The target is HAD hydrolase family IA variant 1 from Eubacteriales.

Target sequence: MIKNYIWDFDGMLFDSYPHITSAFLKALADFGIEADYDEAKAQLEISYATAYAYYGAGEEIRERHRQYEHDYGLRPIAVPFEHTASTLAAIVASGGRNYLYTHRGHESTYHYLNEYDIERYFSGGVDSSMNFPSKPAPDAVEWICGTYGLDKGETMMIGDREIDVLSGKNAGVYGCLFTRKENVATAADFIIGDIAEVTEVKP

Starting nanobody, numbered sequentially along the chain: EVQLVESGGGLVQAGGSLRLSCAASGSISGITAMGWYRQAPGKQRVVVASINIEGSAYYSNSVKGRFTISRDNAKNTVYLQMNSLKPEDTAVYYCWLEKRFFTQYWGQGTQVTVSS

Backbone model:
Amino acid sequence: MIKNYIWDFDGMLFDSYPHITSAFLKALADFGIEADYDEAKAQLEISYATAYAYYGAGEEIRERHRQYEHDYGLRPIAVPFEHTASTLAAIVASGGRNYLYTHRGHESTYHYLNEYDIERYFSGGVDSSMNFPSKPAPDAVEWICGTYGLDKGETMMIGDREIDVLSGKNAGVYGCLFTRKENVATAADFIIGDIAEVTEVKP
Amino acid sequence: EVQLVESGGGLVQAGGSLRLSCAASGSISGITAMGWYRQAPGKQRVVVASINIEGSAYYSNSVKGRFTISRDNAKNTVYLQMNSLKPEDTAVYYCWLEKRFFTQYWGQGTQVTVSS
Repeated sequence: MIKNYIWDFDGMLFDSYPHITSAFLKALADFGIEADYDEAKAQLEISYATAYAYYGAGEEIRERHRQYEHDYGLRPIAVPFEHTASTLAAIVASGGRNYLYTHRGHESTYHYLNEYDIERYFSGGVDSSMNFPSKPAPDAVEWICGTYGLDKGETMMIGDREIDVLSGKNAGVYGCLFTRKENVATAADFIIGDIAEVTEVKP
Repeated sequence: EVQLVESGGGLVQAGGSLRLSCAASGSISGITAMGWYRQAPGKQRVVVASINIEGSAYYSNSVKGRFTISRDNAKNTVYLQMNSLKPEDTAVYYCWLEKRFFTQYWGQGTQVTVSS
């Protein structure tokens, strides 16, 4: 039985990529670069580094992108997925625990968790301010397990990208991929199409 | 507000030992974990060891078997016993404390210098 749930943030708990993409398009436009929304979003969903390379975004554009991302009123605003809050609450009510593992910075993460009143459902986590090696390296998941005394056999890393799954599996915990795509090649132990399904997986 | 005061740093020869301590004061209710990070010159601050209130501990691979973290819950103090020190351990060591809801606090740091 899974008792410890380690969550990615972007594209997993929050439908944040529309906001991230709109901020990026605005930054690109400030420097005379026109970009297609769907194309830019696809690159950002791979990684920021991929998107920046794809559009030749130098440091000035990257800084402008960060500025626009921190304009939390920039539409479309980042919102949690429909079942994010109820799933986190149900895990706590059943005696489980939620942990966060995100490459997002501390201030931005805390802003969203507090704005939507879901920070109380978390027992701890890792954000980029803690300087762990990036996913898929196991280091942050190992730190979460060691620091909070988690049994790896009852622990699962959940995310929308293969690097999330691998960061968990490389640390010796279960990996869960959140996707609605069919026939996905993945190392994940479980695949879910809705956040609420996460409590139904059987290891 | 939480204040963290480190002590125990200094200069030591390779192979030697030091014991760091960090006392927490102020609004200390709700502590979930305490620990140590270090920052070598020109590098980012990285985890060394951490411990939760129940005594569960994490050690980075570079210090496993040489360093021991412990805490005195009555004094709200965390200790780092550093044995078999190497020149590579030379850094500023920062006490770290986490409270519920992702609230983190950092000490001012204490210098550890390991001479070869």

All structures here are modeled, and every effect on binding is a prediction drawn from them rather than a measurement.

## Mutant 1: A33Y

A33Y, in CDR1 of the binder, is predicted to be strongly deleterious compared with the starting design, our first reference. The alanine only grazes target T147, on a helix. With tyrosine there, the model finds no reliable way to place the binder. A plausible reading is that the space beside this helix accommodates a methyl group but not a phenol ring.

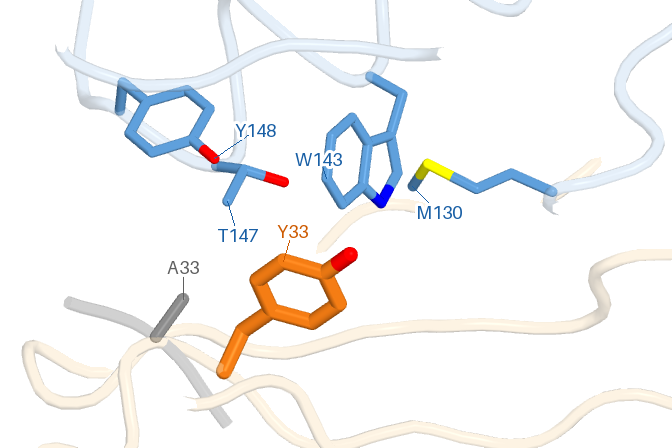
A33Y near target M130, W143, T147 and Y148, with the old side chain in gray, the new one in orange and target residues in blue. In every panel, a dashed line is a polar contact in that particular model; the description keeps to bonds found in a majority of the models.

## Mutant 2: F101I

With F101I, in CDR3, predicted binding is improved. The phenylalanine lies against target E119 and R120, both charged. Isoleucine keeps E119, gives up R120 and reaches F122, S123 and G124. A compact, branched hydrocarbon probably settles against this stretch of the target more closely than a flat ring can. This mutant becomes the reference.

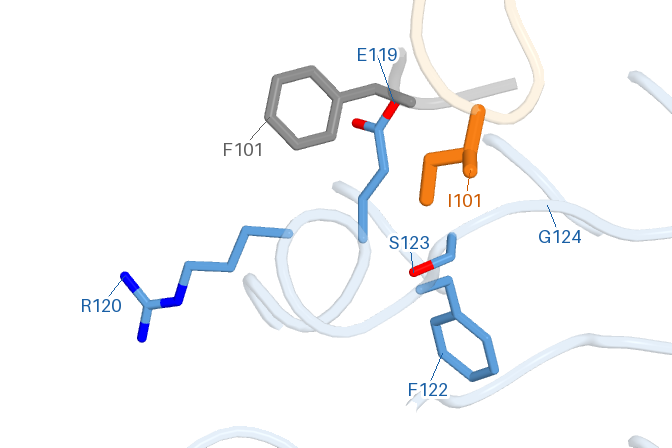
F101I with target E119, R120, F122, S123 and G124.

## Mutant 3: Y58S

The CDR2 substitution Y58S scores far below the reference. Y58 rests on target E142, W143 and G146, along one face of a helix, and the serine mutant has no dependable bound arrangement. Glycine in a helix leaves a flat patch that a ring can cover. Serine is probably too small to replace that packing.

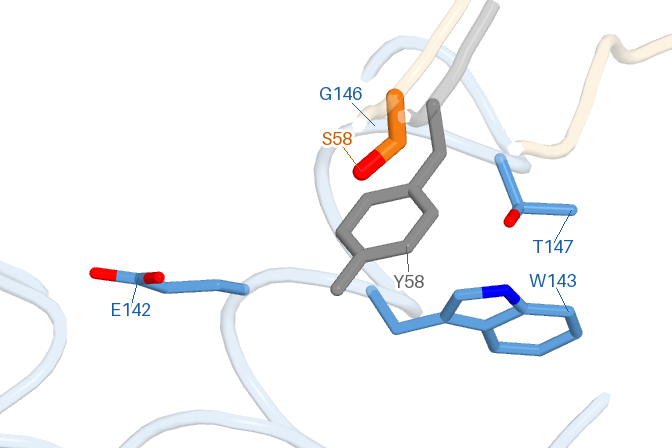
Y58S beside target E142, W143, G146 and T147.

## Mutant 4: A33R

A33R is expected to be a much weaker binder. In place of alanine's light touch on target T147, we get a complex that cannot be modeled with confidence. Arginine and tyrosine differ in chemistry but are both large, so crowding is the simplest inference for the two results.

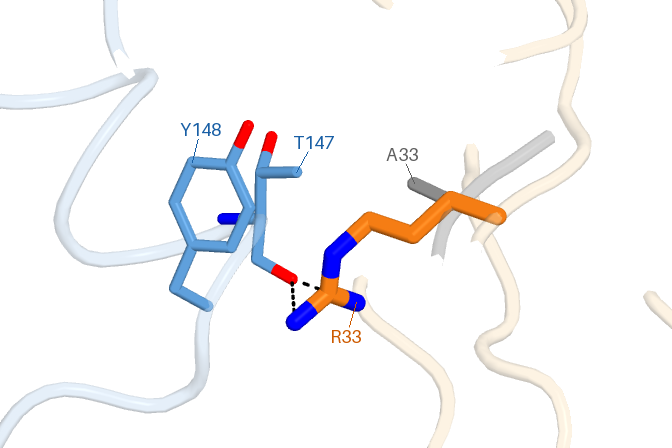
A33R next to target T147 and Y148.

## Mutant 5: R100D

Predicted binding is sharply reduced by R100D, in CDR3. The arginine makes only marginal contact with target E119, yet the aspartate mutant has no convincing pose. The substitution turns a positive charge near a glutamate into a negative one, so repulsion is a likely cause. Charges can matter even where side chains hardly meet.

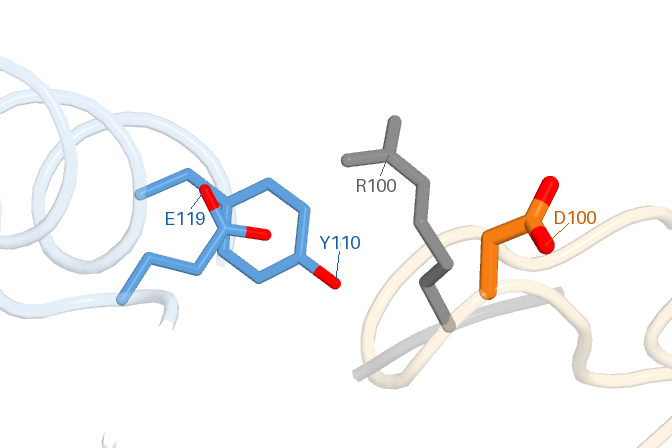
R100D with target Y110 and E119.

## Mutant 6: A33G/S56R/Y58T

Together, A33G/S56R/Y58T are predicted to be very harmful. In the reference, A33 brushes target T147, S56 in CDR2 hydrogen-bonds to the backbone of target G146 and G149, and Y58 covers the adjoining helix face. The mutant cannot be placed reliably. Losing the ring could be enough, as Y58S suggests, but the three effects cannot be separated.

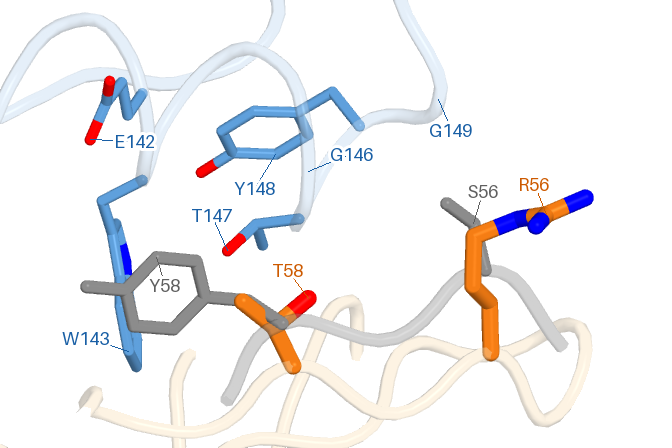
Y58T and S56R with target E142, W143, G146, T147, Y148 and G149.

## Mutant 7: Y58F

Y58F is predicted to be neutral. Phenylalanine lies on target E142, W143 and G146, just as tyrosine does. Set beside Y58S, this suggests that the ring does the work and the hydroxyl is dispensable. With nothing gained, the reference keeps Y58.

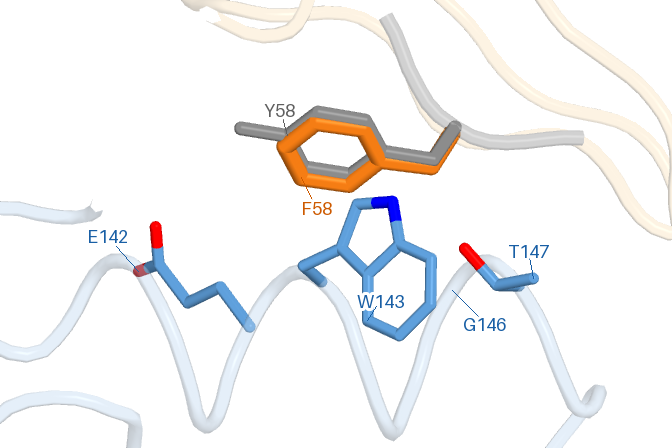
Y58F against target E142, W143, G146 and T147.

## Mutant 8: S56H/R100Y/T103I

The mutant S56H/R100Y/T103I scores well below the reference, by a large margin. H56 leans on target G149 but lacks serine's two backbone hydrogen bonds. Y100 loses arginine's slight contact with target E119, and CDR3 position 103 has no stable partner as either threonine or isoleucine. Binder I101 also comes away from target F122. The lost hydrogen bonds, charge and packing may all contribute.

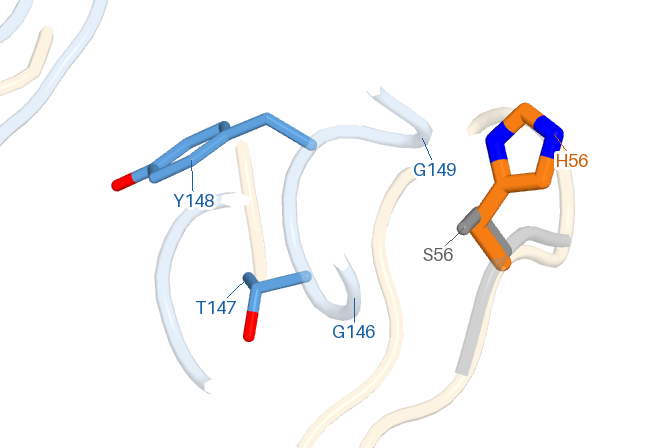
S56H near target G146, T147, Y148 and G149.

## Mutant 9: S50D/Y58S/Q104L

For S50D/Y58S/Q104L, predicted binding is greatly reduced. In the reference, S50 in CDR2 hydrogen-bonds to target W143 and T147, Y58 packs on the same helix, and Q104 in CDR3 skims target S129 and M130. No trustworthy complex emerges for the mutant. Since Y58S has this effect alone, we learn little about the other two substitutions.

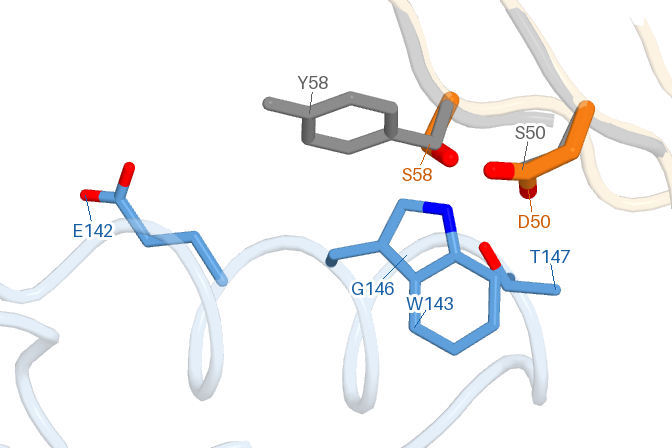
Y58S and S50D, laid onto the reference pose, with target E142, W143, G146 and T147.

## Mutant 10: I101G

I101G is expected to be a weaker binder. Isoleucine's packing on target E119, F122, S123 and G124 gives way to glancing contacts with Y110 and E119. The neighboring binder residue, F102, also loses its backbone hydrogen bond to target H106. Removing the side chain probably both empties the site and loosens the CDR3 loop.

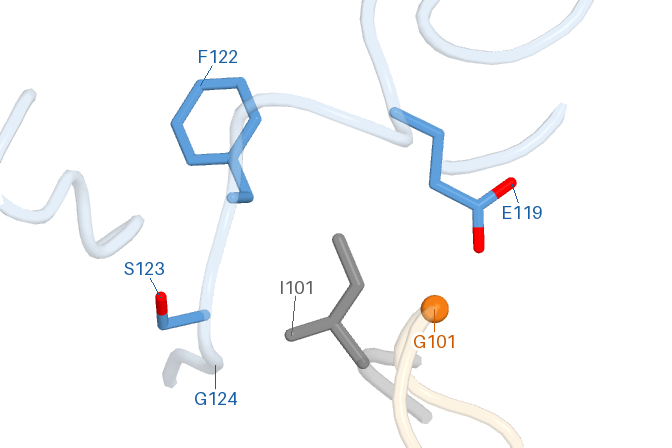
I101G with target E119, F122, S123 and G124.

## Mutant 11: S56T

S56T is predicted to be highly deleterious. Serine bonds to the backbone of target G146 and G149, where the helix ends, and although threonine keeps the hydroxyl, the model no longer settles on a pose. The added methyl group may crowd the helix end or turn the hydroxyl away. Hydrogen bonds to backbone depend on exact geometry, so even a conservative substitution can be costly.

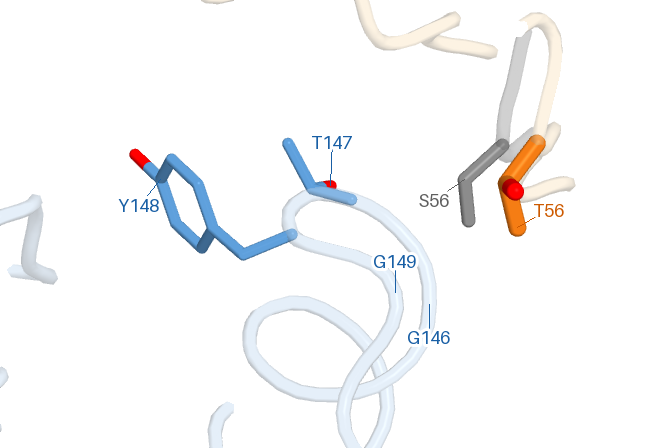
S56T beside target G146, T147, Y148 and G149.

## Mutant 12: S50N/S56G/Y58L

The CDR2 combination S50N/S56G/Y58L is expected to bind far more weakly. It replaces the serine bonded to target W143 and T147, the serine bonded to target G146 and G149, and the ring lying on the helix. The resulting placement is too uncertain to interpret. With three contacts disturbed at once, we cannot say whether leucine alone could stand in for the ring.

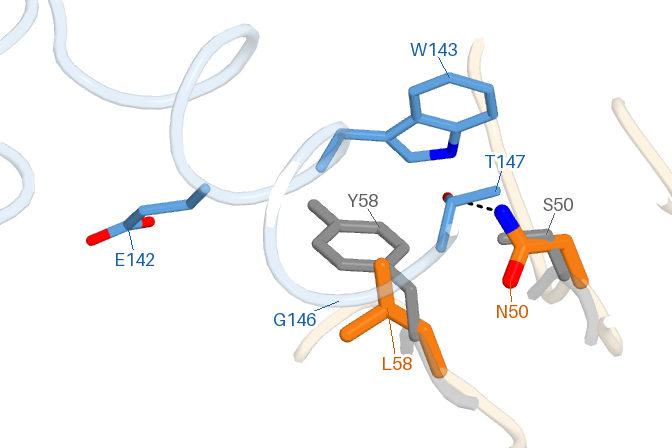
Y58L and S50N with target E142, W143, G146 and T147.

## Mutant 13: I101T

Predicted binding drops steeply with I101T. Isoleucine fits against target E119 and the F122 to G124 stretch, whereas the threonine mutant has no credible pose. Both residues branch at the beta carbon, so branching is evidently not enough. Threonine fares worse than glycine, perhaps because covering a hydroxyl without a partner costs more than leaving a gap, though the contacts cannot confirm this.

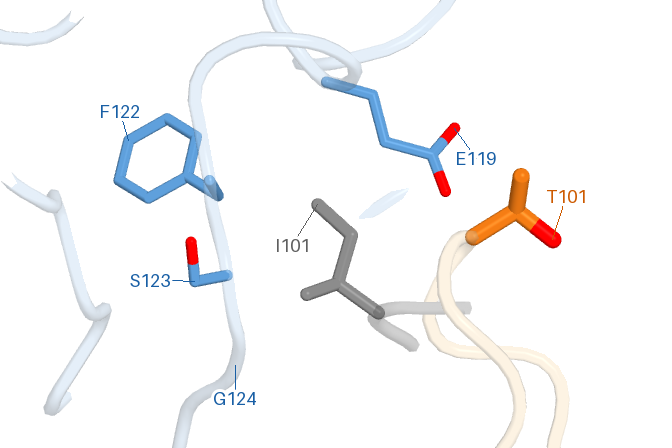
I101T near target E119, F122, S123 and G124.

## Mutant 14: E98L

E98L, in CDR3, is predicted to be beneficial. Glutamate hydrogen-bonds to target Y148, while leucine packs on target W143 instead. Other contacts rearrange. Binder T32 now rests on target Y148, and framework Y37 packs on target M130 and bonds to its backbone. Binder Q44 leaves target N131, and the hydrogen bonds from S50 to target T147 and from S56 to target G146 disappear.

Burying a carboxylate among aromatic residues is expensive, so a nonpolar side chain may suit this spot better despite the lost bonds. The new reference carries E98L/F101I.

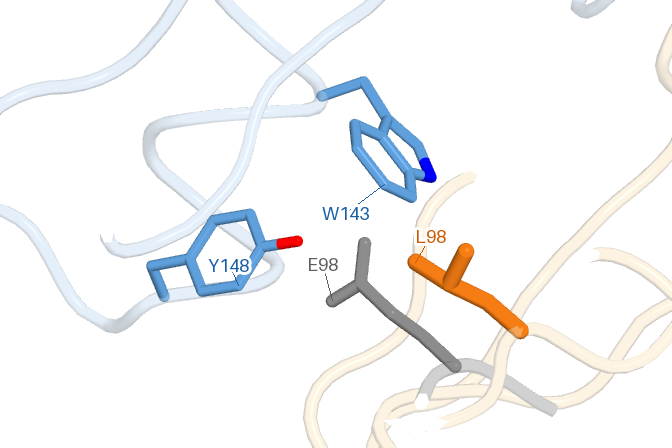
E98L with target W143 and Y148.

## Mutant 15: T32F

In CDR1, T32F is predicted to be severely harmful. Threonine packs on target Y148, but the larger phenylalanine scarcely reaches it, and binder L98 loses its contact with target W143. The ring probably cannot fit where threonine sits and disturbs the nearby packing. An aromatic partner on the target does not guarantee useful stacking.

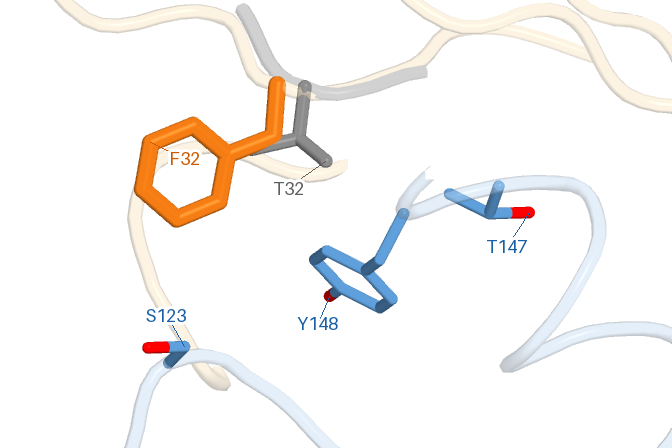
T32F near target S123, T147 and Y148.

## Mutant 16: S29F/N52S/A57T

S29F/N52S/A57T scores above the reference. CDR1 position 29 has no lasting target contact before or after. In CDR2, S52 keeps asparagine's packing on target T147 and its hydrogen bond to that residue's backbone, while T57 lightly touches target G146 and T147, which alanine does not.

The binder also shifts. S50 packs on target W143 and regains its bond to T147, and Y58 trades target F132 for E142. Binder T32 and Y37 lose their packing on target Y148 and M130, respectively. CDR2 may sit more snugly on the helix, but no single substitution can take the credit. All three are kept.

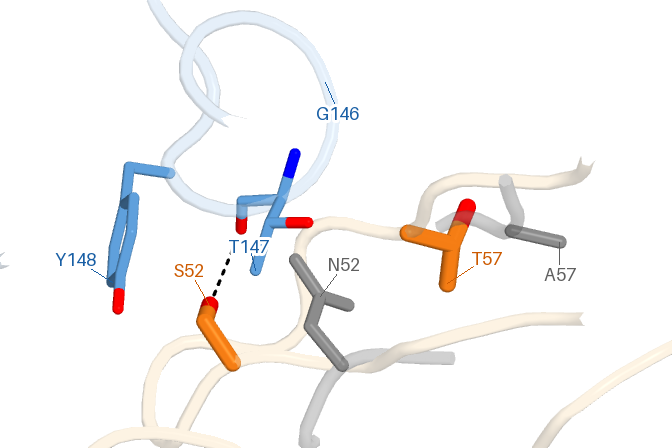
N52S and A57T with target G146, T147 and Y148.

## The final design and what the target wants

The best design overall carries S29F/N52S/A57T/E98L/F101I. Its predicted binding is greatly improved over the start, and its interface is modeled with confidence.

Final sequence: EVQLVESGGGLVQAGGSLRLSCAASGSIFGITAMGWYRQAPGKQRVVVASISIEGSTYYSNSVKGRFTISRDNAKNTVYLQMNSLKPEDTAVYYCWLLKRIFTQYWGQGTQVTVSS

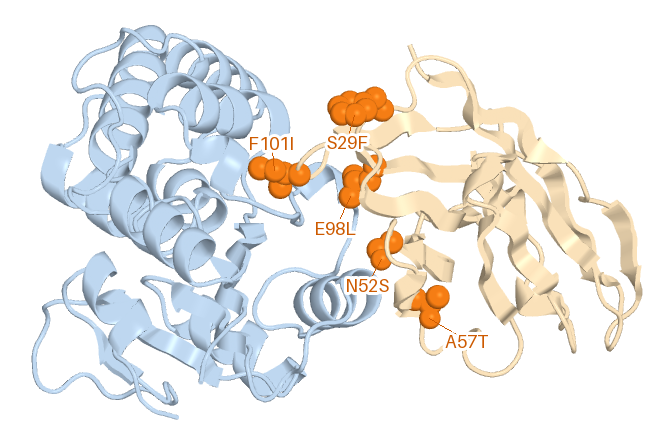
The final complex, with the target in pale blue, the binder in pale orange and side chains that differ from the start as orange spheres.

The predictions favor a binder that holds two main patches. On the target helix from E142 to Y148, they favor an aromatic ring at binder position 58, either tyrosine or phenylalanine, and leucine over glutamate at 98. Serines at 50 and 52 supply hydrogen bonds to this helix, although neither position is tested alone. Serine is also preferred at 56, and A33 and T32 are best left small.

The second patch takes the tip of CDR3. Here the predictions favor isoleucine at 101, which in the final model packs on target L100, Y110, E119, F122 and G124 and pairs its backbone with G125. Binder F102, never varied, lies among target L100, H106, T109, Y110 and G125 to D127. A positive charge suits binder position 100, where arginine ends up in a salt bridge with target E119, and binder T103 hydrogen-bonds to target Y110.

Around these patches, binder W96 packs on target M130 and W143, and Q104 bonds to target S129. Framework Y37, R45 and V47 engage target M130, N131 and F132, respectively.

The predictions argue against bulk at binder positions 32 and 33, even one extra methyl at 56, a small polar residue at 58, a negative charge at 100, and glycine or threonine at 101.